Editing a minibinder against a Flavobacteriaceae phage protein

The target, a phage protein from Flavobacteriaceae or possibly one domain of it: MADTKHTTFKEITKDQISNWKKTKTGLRQIEVPVDGGEPAKFIICKPTRNLLPSITQYGKDENIEALNRLLVTNCVLGGDMLYMDDDSGDMAVYLAVLAEVGKLMQAKGVISKII

The starting binder, 90 residues long: SEEREKEIIALLQMLYAMDPEFAKRIKKLLRELVEAKKEGKSDEEIEELIKKIRKLARNQSPYIQALVSKILKVLKLSEDSFEDLLKIIN

Backbone model:
Amino acid sequence: MADTKHTTFKEITKDQISNWKKTKTGLRQIEVPVDGGEPAKFIICKPTRNLLPSITQYGKDENIEALNRLLVTNCVLGGDMLYMDDDSGDMAVYLAVLAEVGKLMQAKGVISKII
Amino acid sequence: SEEREKEIIALLQMLYAMDPEFAKRIKKLLRELVEAKKEGKSDEEIEELIKKIRKLARNQSPYIQALVSKILKVLKLSEDSFEDLLKIIN
């Protein structure tokens, strides 16, 4: 698919967003504050169940780097991607984006009844 | 070491960002673990605290479970005092 490494949020078109609404779940626009400028902006989606074997294996190996790369590749659809770059990016933005993806993996409002 | 401490702090910051209430519960047990290591508690006592932490994480997402597992591995392998960590998790 298209190389998102050096794209910006402003380059995301309405057609792209419309397509993601049809093909992805849990779409969210996130904005991460940065010093002295406009916030870093991204569109993320909910990790799908097909990632579970890889998430489980990387977790078992305690390979957080690989796990984070998997989540970025599959769940950060686009945005100010220079911030996510391994070499020239911003660690705080990277971790904030991953935390937001991680929130989408968690169940909300689970009701549990004794029977 | 200072690098291992920074790694744990970053992982805890992620946990707090994702689920503050879970992070607070894990923080209490991590403090007990760090203090037990400082006091020279037995391997059995250390493993019991580790089991409690893993049990608490078991009902969380696979991502949170992975982060907790990494924190535990770094703590278990290190003989550092983790002074900066103790200040953050108090």

The site is mostly helical. One stretch of the target contributes Leu52, Ile55, Glu62, Ile64, Leu67, Asn68 and Leu71, and another runs from Leu95 to Gln106. The binder meets the site mainly with helix 1, through Met14 and Met18, and helix 4, through Pro62, Tyr63, Leu67, Lys70 and Lys73. All structures and binding effects here are computed, and none comes from an experiment. Each mutant is made by editing the incumbent, the best binder so far, and is compared with it.

In helix 1, the binder's Met18 lies against target Ala99, Gly102 and Lys103. What does M18I do?

Prediction: Binding is stronger, and this mutant becomes the incumbent. Ile18 keeps Ala99 and Gly102 and trades Lys103 for Gln106, while the binder's Met14 now also reaches Ala99. Alanine and glycine leave a shallow patch on the target helix, which a compact, less flexible side chain may cover well.

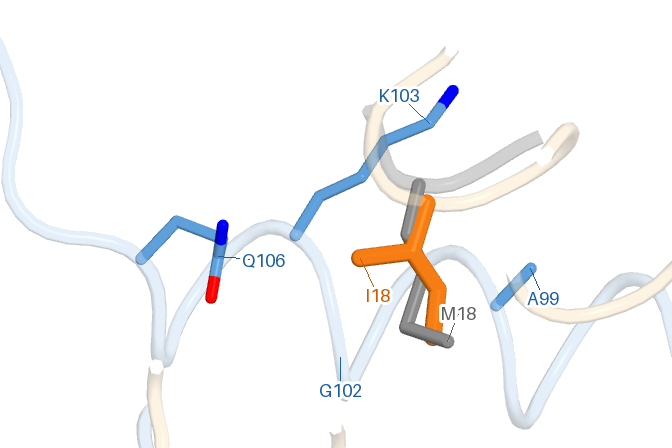
M18I beside target Ala99, Gly102, Lys103 and Gln106, with the old side chain gray, the new one orange and the target blue. Only one of the repeated predictions is pictured each time, with dashes for its possible hydrogen bonds; only those that persist from model to model count as bonds in the text.

The binder's Met14 rests on target Leu95, Leu98 and Ala99, while its Leu11, Leu12 and Lys24 make no lasting contact. How does L11N+L12M+M14L+K24E fare?

Prediction: It outperforms the incumbent in silico, and all four edits are carried forward. Leu14 keeps the same partners, Asn11 grazes target Ile64, and Met12 and Glu24 stay off the interface. The binder's Ala10 gains target Leu95, while its Asp19 loses a hydrogen bond to Gln106 and its Pro62 loses Ile55. Leucine plausibly suits this nonpolar patch, but no single edit can be credited.

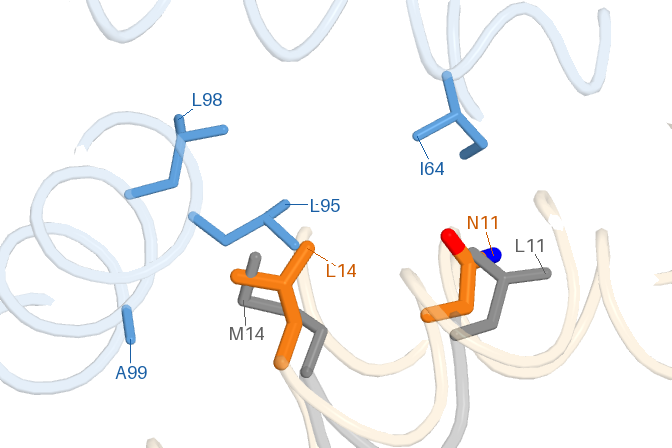
M14L and L11N with target Ile64, Leu95, Leu98 and Ala99.

In helix 4, the binder's Lys70 lies along target Glu62 and Ile64 and hydrogen-bonds to the Glu62 backbone. What is the effect of K70W?

Prediction: The edit is deleterious and is dropped. Trp70 retains Ile64 but loses Glu62, hydrogen bond included. Lysine offers a flexible carbon chain and a charged tip, which probably fit this mixed nonpolar and acidic spot better than a rigid ring does.

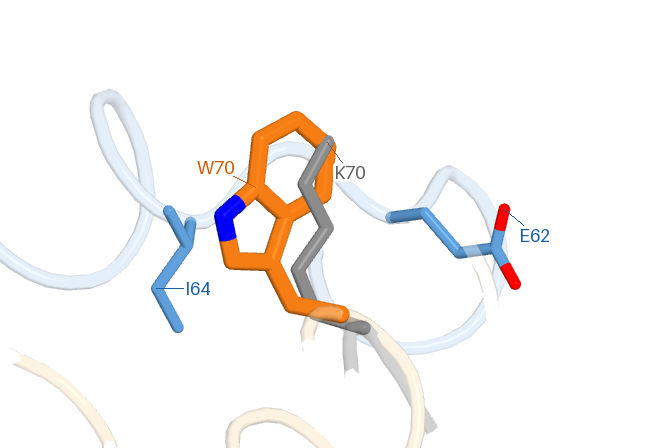
K70W next to target Glu62 and Ile64.

At the start of helix 4, the binder's Pro62 touches target Leu52. How does P62S compare?

Prediction: It scores about level with the incumbent, which stays. Ser62 only skims target Leu52, Ile55 and Met105. The proline ring and its contact with Leu52 therefore seem dispensable.

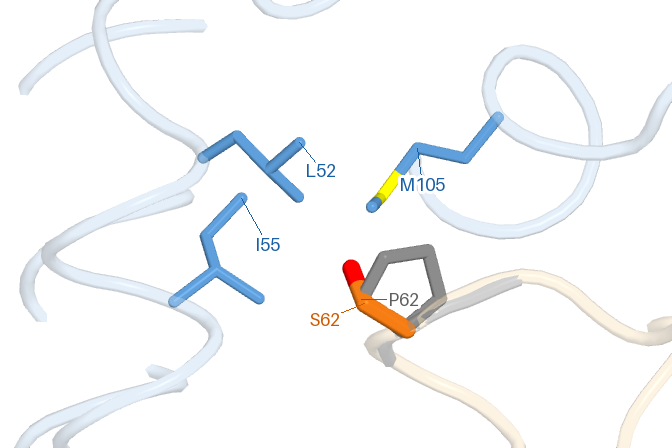
P62S near target Leu52, Ile55 and Met105.

The binder's Ile18 covers target Ala99, Gly102 and Gln106, and Asp19, in the loop that follows, brushes Gln106. What happens with I18T+D19P?

Prediction: Binding is much weaker, and the pair is discarded. The mutant cannot be placed reliably on the target, so its contacts are unknown. Threonine offers less nonpolar surface, and proline may distort the end of helix 1; either could be responsible.

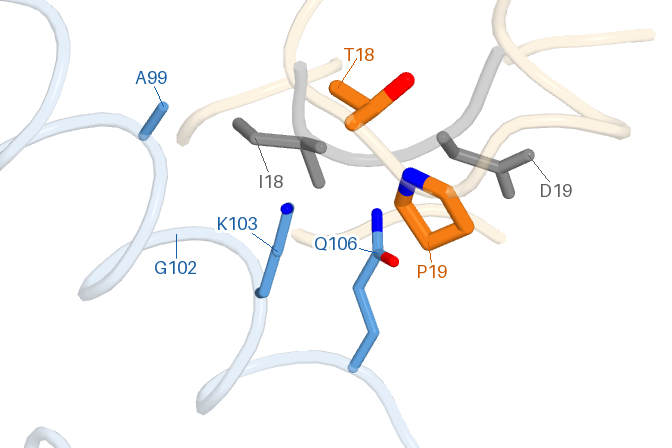
I18T and D19P with target Ala99, Gly102, Lys103 and Gln106.

The binder's Lys73 forms a salt bridge with target Glu62, and Ile18 still sits on target Ala99, Gly102 and Gln106. Where does I18M+K73L land?

Prediction: The combination is neutral and is not kept. Met18 returns to Ala99, Gly102 and Lys103, and Leu73 touches Glu62 without a salt bridge. The binder's Ala17 gains a backbone hydrogen bond to Lys103 and its Ile64 meets Gln106, while its Ser61 loses a hydrogen bond to Gln106. Isoleucine's earlier advantage does not show here, perhaps because these shifts offset one another.

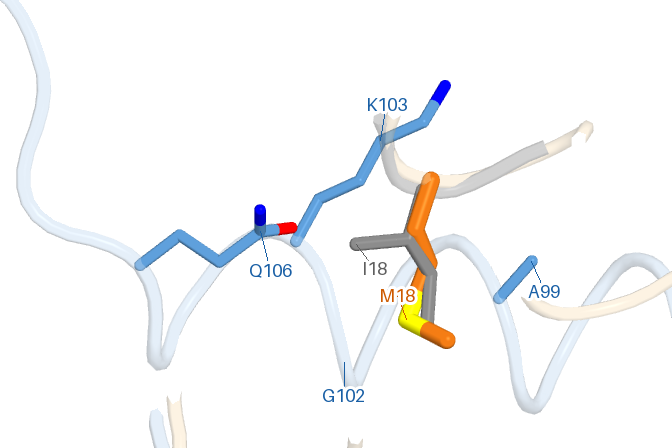
I18M against target Ala99, Gly102, Lys103 and Gln106.

The binder's Tyr63 nestles among target Leu67, Leu71, Gly102 and Met105 and hydrogen-bonds to Asn68. What follows from Y63I?

Prediction: This mutant scores far below the incumbent and is set aside, with no dependable model of the complex. Tyrosine bridges both stretches of the site, and isoleucine, though hydrophobic, lacks its reach, flat ring and hydroxyl. That a lone edit costs so much suggests Tyr63 is an anchor.

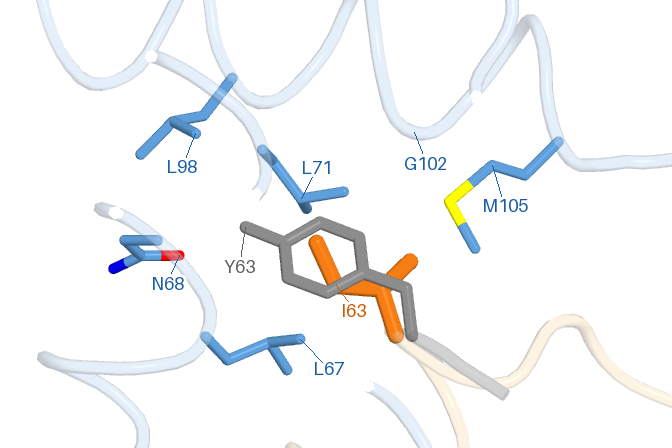
Y63I among target Leu67, Asn68, Leu71, Leu98, Gly102 and Met105.

The binder's Asn11 makes glancing contact with target Ile64, and Tyr63 occupies the pocket beside target Asn68. What does N11Q+Y63E do?

Prediction: Binding is far weaker, the binding position is uncertain, and neither edit is retained. Glutamate would put a charge among leucines and methionine. Losing the tyrosine is the likely cause, given Y63I, although N11Q is not tested alone.

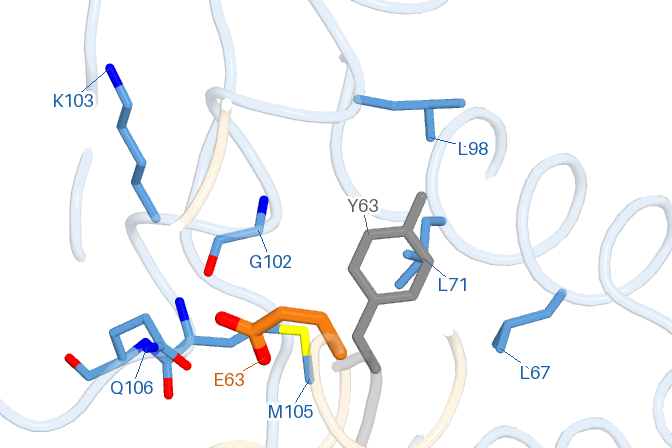
Y63E laid onto the incumbent's pose, with target Leu67, Leu71, Gly102 and Met105.

The binder's Pro62 contacts target Leu52, and its Lys73 pairs with target Glu62. How does P62I+K73N perform?

Prediction: It performs about as well as the incumbent in silico and does not replace it. Ile62 touches both Leu52 and Ile55, Asn73 hydrogen-bonds to Glu62 in place of the salt bridge, and the binder's Ser61 gains a backbone hydrogen bond to Gln106. Both positions appear tolerant, though opposing effects could cancel.

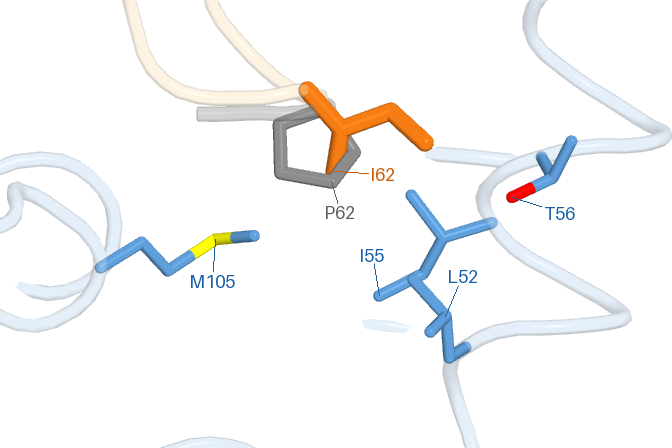
P62I beside target Leu52, Ile55, Thr56 and Met105.

The binder's Ile18 rests on target Ala99, Gly102 and Gln106. More lightly, its Gln13 touches target Leu95, its Ile64 touches Gln106, and its Ala66 touches target Gly59, Ile64 and Leu67. What comes of Q13D+I18Y+I64M+A66K?

Prediction: The set is strongly deleterious and is dropped. No trustworthy complex emerges. Tyr18 may be too bulky for its shallow patch, or Lys66 may crowd a space that held only alanine, but the four edits cannot be separated.

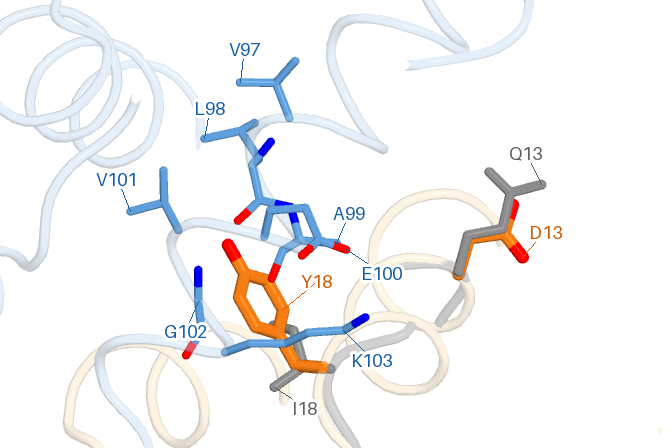
I18Y and Q13D laid onto the incumbent's pose, with target Leu98, Ala99, Gly102 and Lys103.

The binder's Leu15 has no persistent partner on the target, and its Pro62 meets target Leu52. What is the effect of L15I+P62L?

Prediction: The pair is beneficial, and this mutant takes over as the incumbent. Leu62 settles against Ile55 instead of Leu52, Ile15 stays off the interface, and the binder's Ser61 gains a backbone hydrogen bond to Gln106. Leucine may fit this nonpolar edge well, or Ile15 may adjust the binder's own packing. The neutral P62I+K73N also has the Ile55 contact and that hydrogen bond, so contacts alone do not explain the gain.

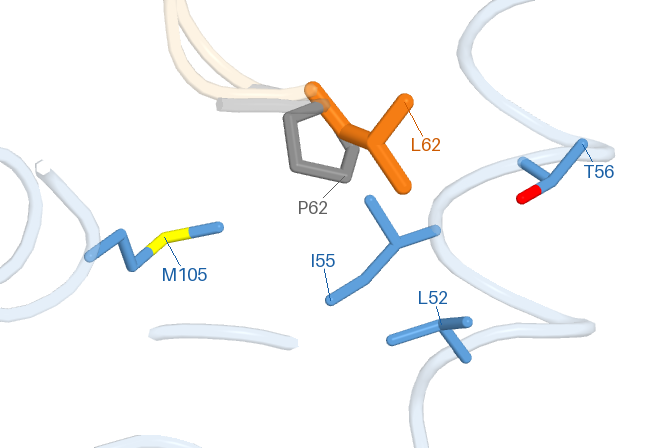
P62L near target Leu52, Ile55, Thr56 and Met105.

Near the beginning of helix 1, the binder's Glu2 makes no regular contact with the target. How does E2M fare?

Prediction: Binding is essentially unchanged, and the incumbent stays. Met2 finds no partner either, so the lost charge is probably too remote to matter.

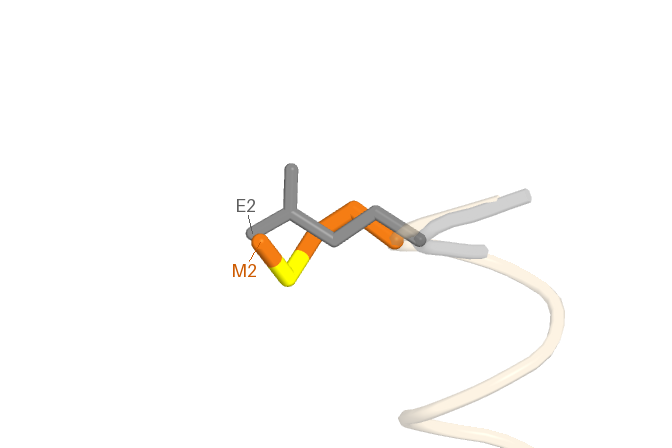
E2M, with no target residue close enough to draw.

The binder's Ala17 brushes target Ala99 and Lys103, Leu62 contacts target Ile55, Tyr63 fills its pocket, and Lys70 lies along target Glu62 and Ile64. What does A17Q+L62V+Y63D+K70R do?

Prediction: It badly underperforms in silico, yields no reliable placement and is discarded. Short, charged aspartate is a poor stand-in for a ring in a nonpolar pocket. That fits the other Tyr63 replacements, though the accompanying edits may contribute.

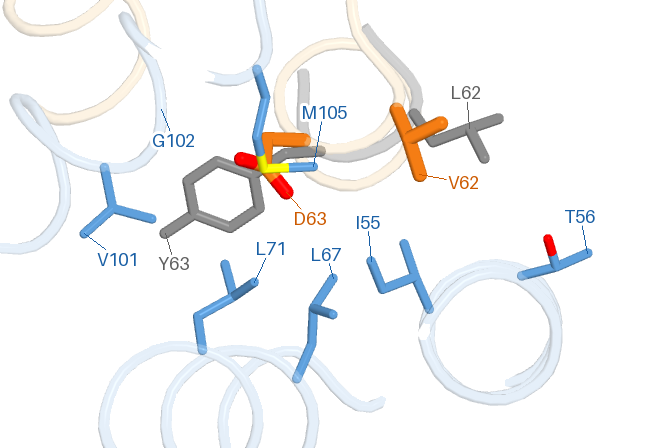
Y63D and L62V laid onto the incumbent's pose, with target Ile55, Leu67, Leu71, Gly102 and Met105.

In helix 3, the binder's Leu49 makes no lasting contact with the target. What happens with L49I?

Prediction: The edit is neutral and is not adopted. Ile49 is also off the interface, and the binder presumably accommodates the similar side chain.

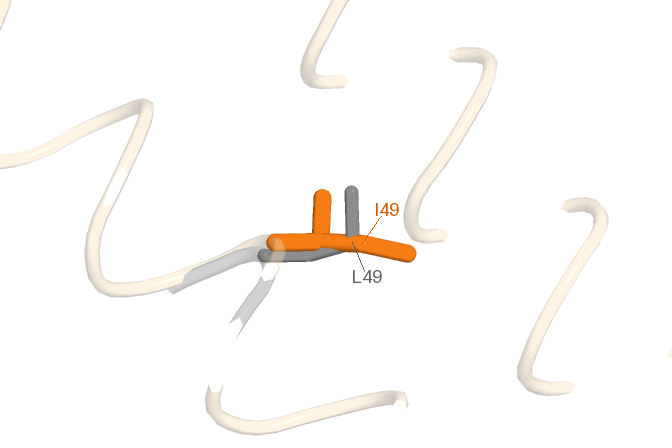
L49I, with no target residue within drawing range.

The binder's Leu14 sits on target Leu95, Leu98 and Ala99, and Ile18 now spans target Ala99, Gly102, Lys103 and Gln106. Its Tyr63 hydrogen-bonds from the pocket to target Asn68, and Lys70 meets target Glu62 and Ile64. How does L14A+I18V+Y63F+K70L compare?

Prediction: It scores far below the incumbent and is left behind, with its position on the target unresolved. Ala14 and Val18 shrink the nonpolar face of helix 1, Phe63 lacks the hydroxyl, and Leu70 lacks the charge. With so many losses together, the value of the hydroxyl itself remains unknown.

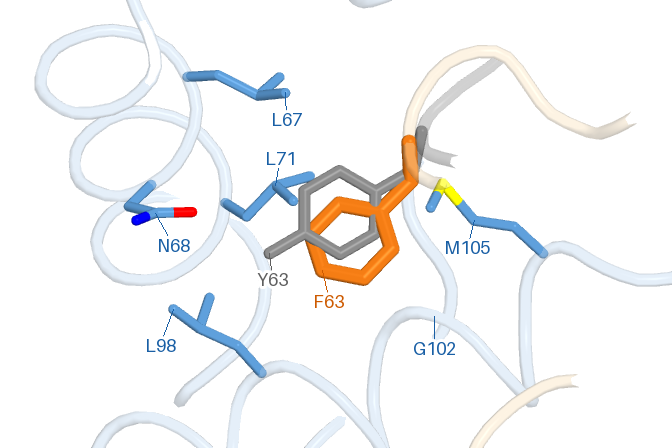
Y63F among target Leu67, Asn68, Leu71, Leu98, Gly102 and Met105.

In helix 2, the binder's Arg31 has no consistent target partner. What follows from R31K?

Prediction: Binding barely changes, so the incumbent is retained. Lys31 preserves the positive charge and likewise stays clear of the target, which probably explains the tie.

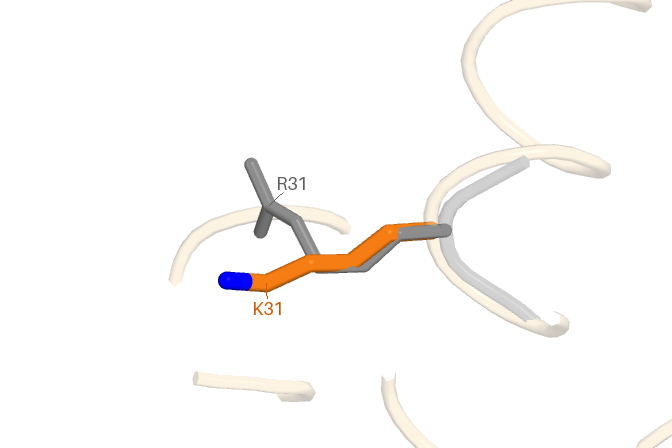
R31K, with no target residue near enough to show.

The binder's Ala17 grazes target Ala99 and Lys103, and its Ser69 hydrogen-bonds to target Glu62. Where does A17G+S69G land?

Prediction: It scores on a par with the incumbent and is not carried forward. Gly17 keeps the light contacts, Gly69 only brushes Glu62, and the binder's Gln13 now leans on Leu95. The serine's hydrogen bond seems to add little, unless the new contact compensates.

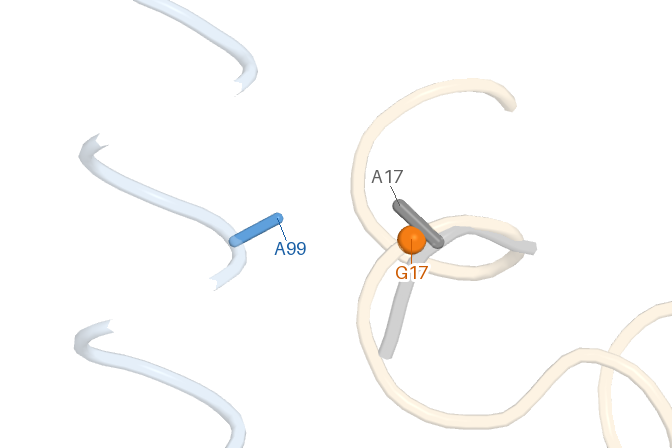
A17G next to target Ala99.

The binder's Lys73 still makes its salt bridge with target Glu62. What is the effect of K73E?

Prediction: The edit is neutral, and the incumbent stands. Glu73 still touches Glu62, now with like charges close together. Since mutants carrying leucine or asparagine here also tie, the salt bridge probably contributes little, perhaps because water screens it.

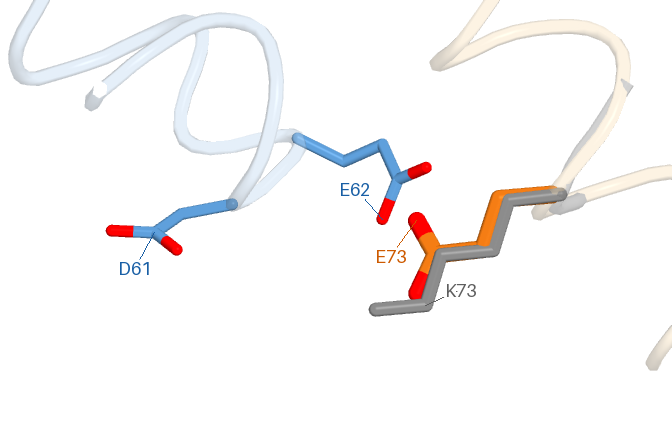
K73E beside target Asp61 and Glu62.

The binder's Ile18 covers the patch around target Gly102, Leu62 contacts target Ile55, Ala66 skims target Gly59, Ile64 and Leu67, and Lys70 meets target Glu62 and Ile64. How does I18F+L62Q+A66S+K70Q perform?

Prediction: Binding is much weaker, no credible complex results, and the edits are dropped. Phe18 may be too large, Gln62 and Ser66 bring polar groups to nonpolar surface, and Gln70 gives up the charge near Glu62. Any of these could contribute.

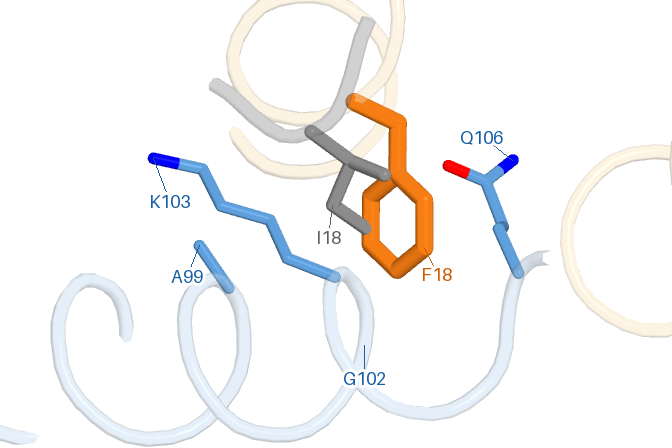
I18F with target Ala99, Gly102, Lys103 and Gln106.

The best design overall carries L11N+L12M+M14L+L15I+M18I+K24E+P62L. It scores far above the starting binder in silico, and its interface is modelled with confidence.

Its sequence: SEEREKEIIANMQLIYAIDPEFAERIKKLLRELVEAKKEGKSDEEIEELIKKIRKLARNQSLYIQALVSKILKVLKLSEDSFEDLLKIIN

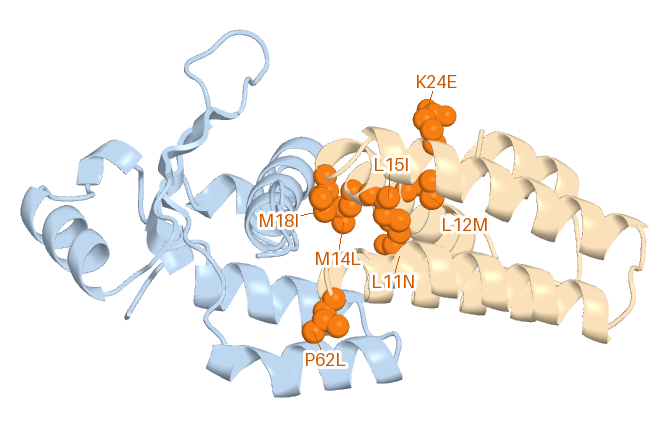
The whole final complex, with the target pale blue, the binder pale orange and side chains that differ from the start as orange spheres.

The predictions favor, above all, tyrosine at binder position 63, with its ring among target Leu67, Leu71, Gly102 and Met105 and its hydroxyl at Asn68. On helix 1 they favor medium-sized nonpolar side chains: Leu14 over target Leu95, Leu98 and Ala99, and Ile18 over the shallow patch at Ala99 and Gly102, where methionine is also workable. On helix 4, the binder's Leu67 and Lys70 meet target Ile64, and the lysine also reaches Glu62. Leucine at binder position 62 contacts target Ile55 in the best design, though that position tolerates other residues. In the preceding loop, the binder's Gln60 and Ser61 hydrogen-bond to target Gln106.

The clearest things to avoid are replacing Tyr63 and putting tryptophan at position 70. Mutants with a smaller or aromatic residue at 18 also have far weaker predicted binding, though always alongside other edits. The charge at binder position 73 and the edits tried at the distant positions 2, 31 and 49 make little predicted difference.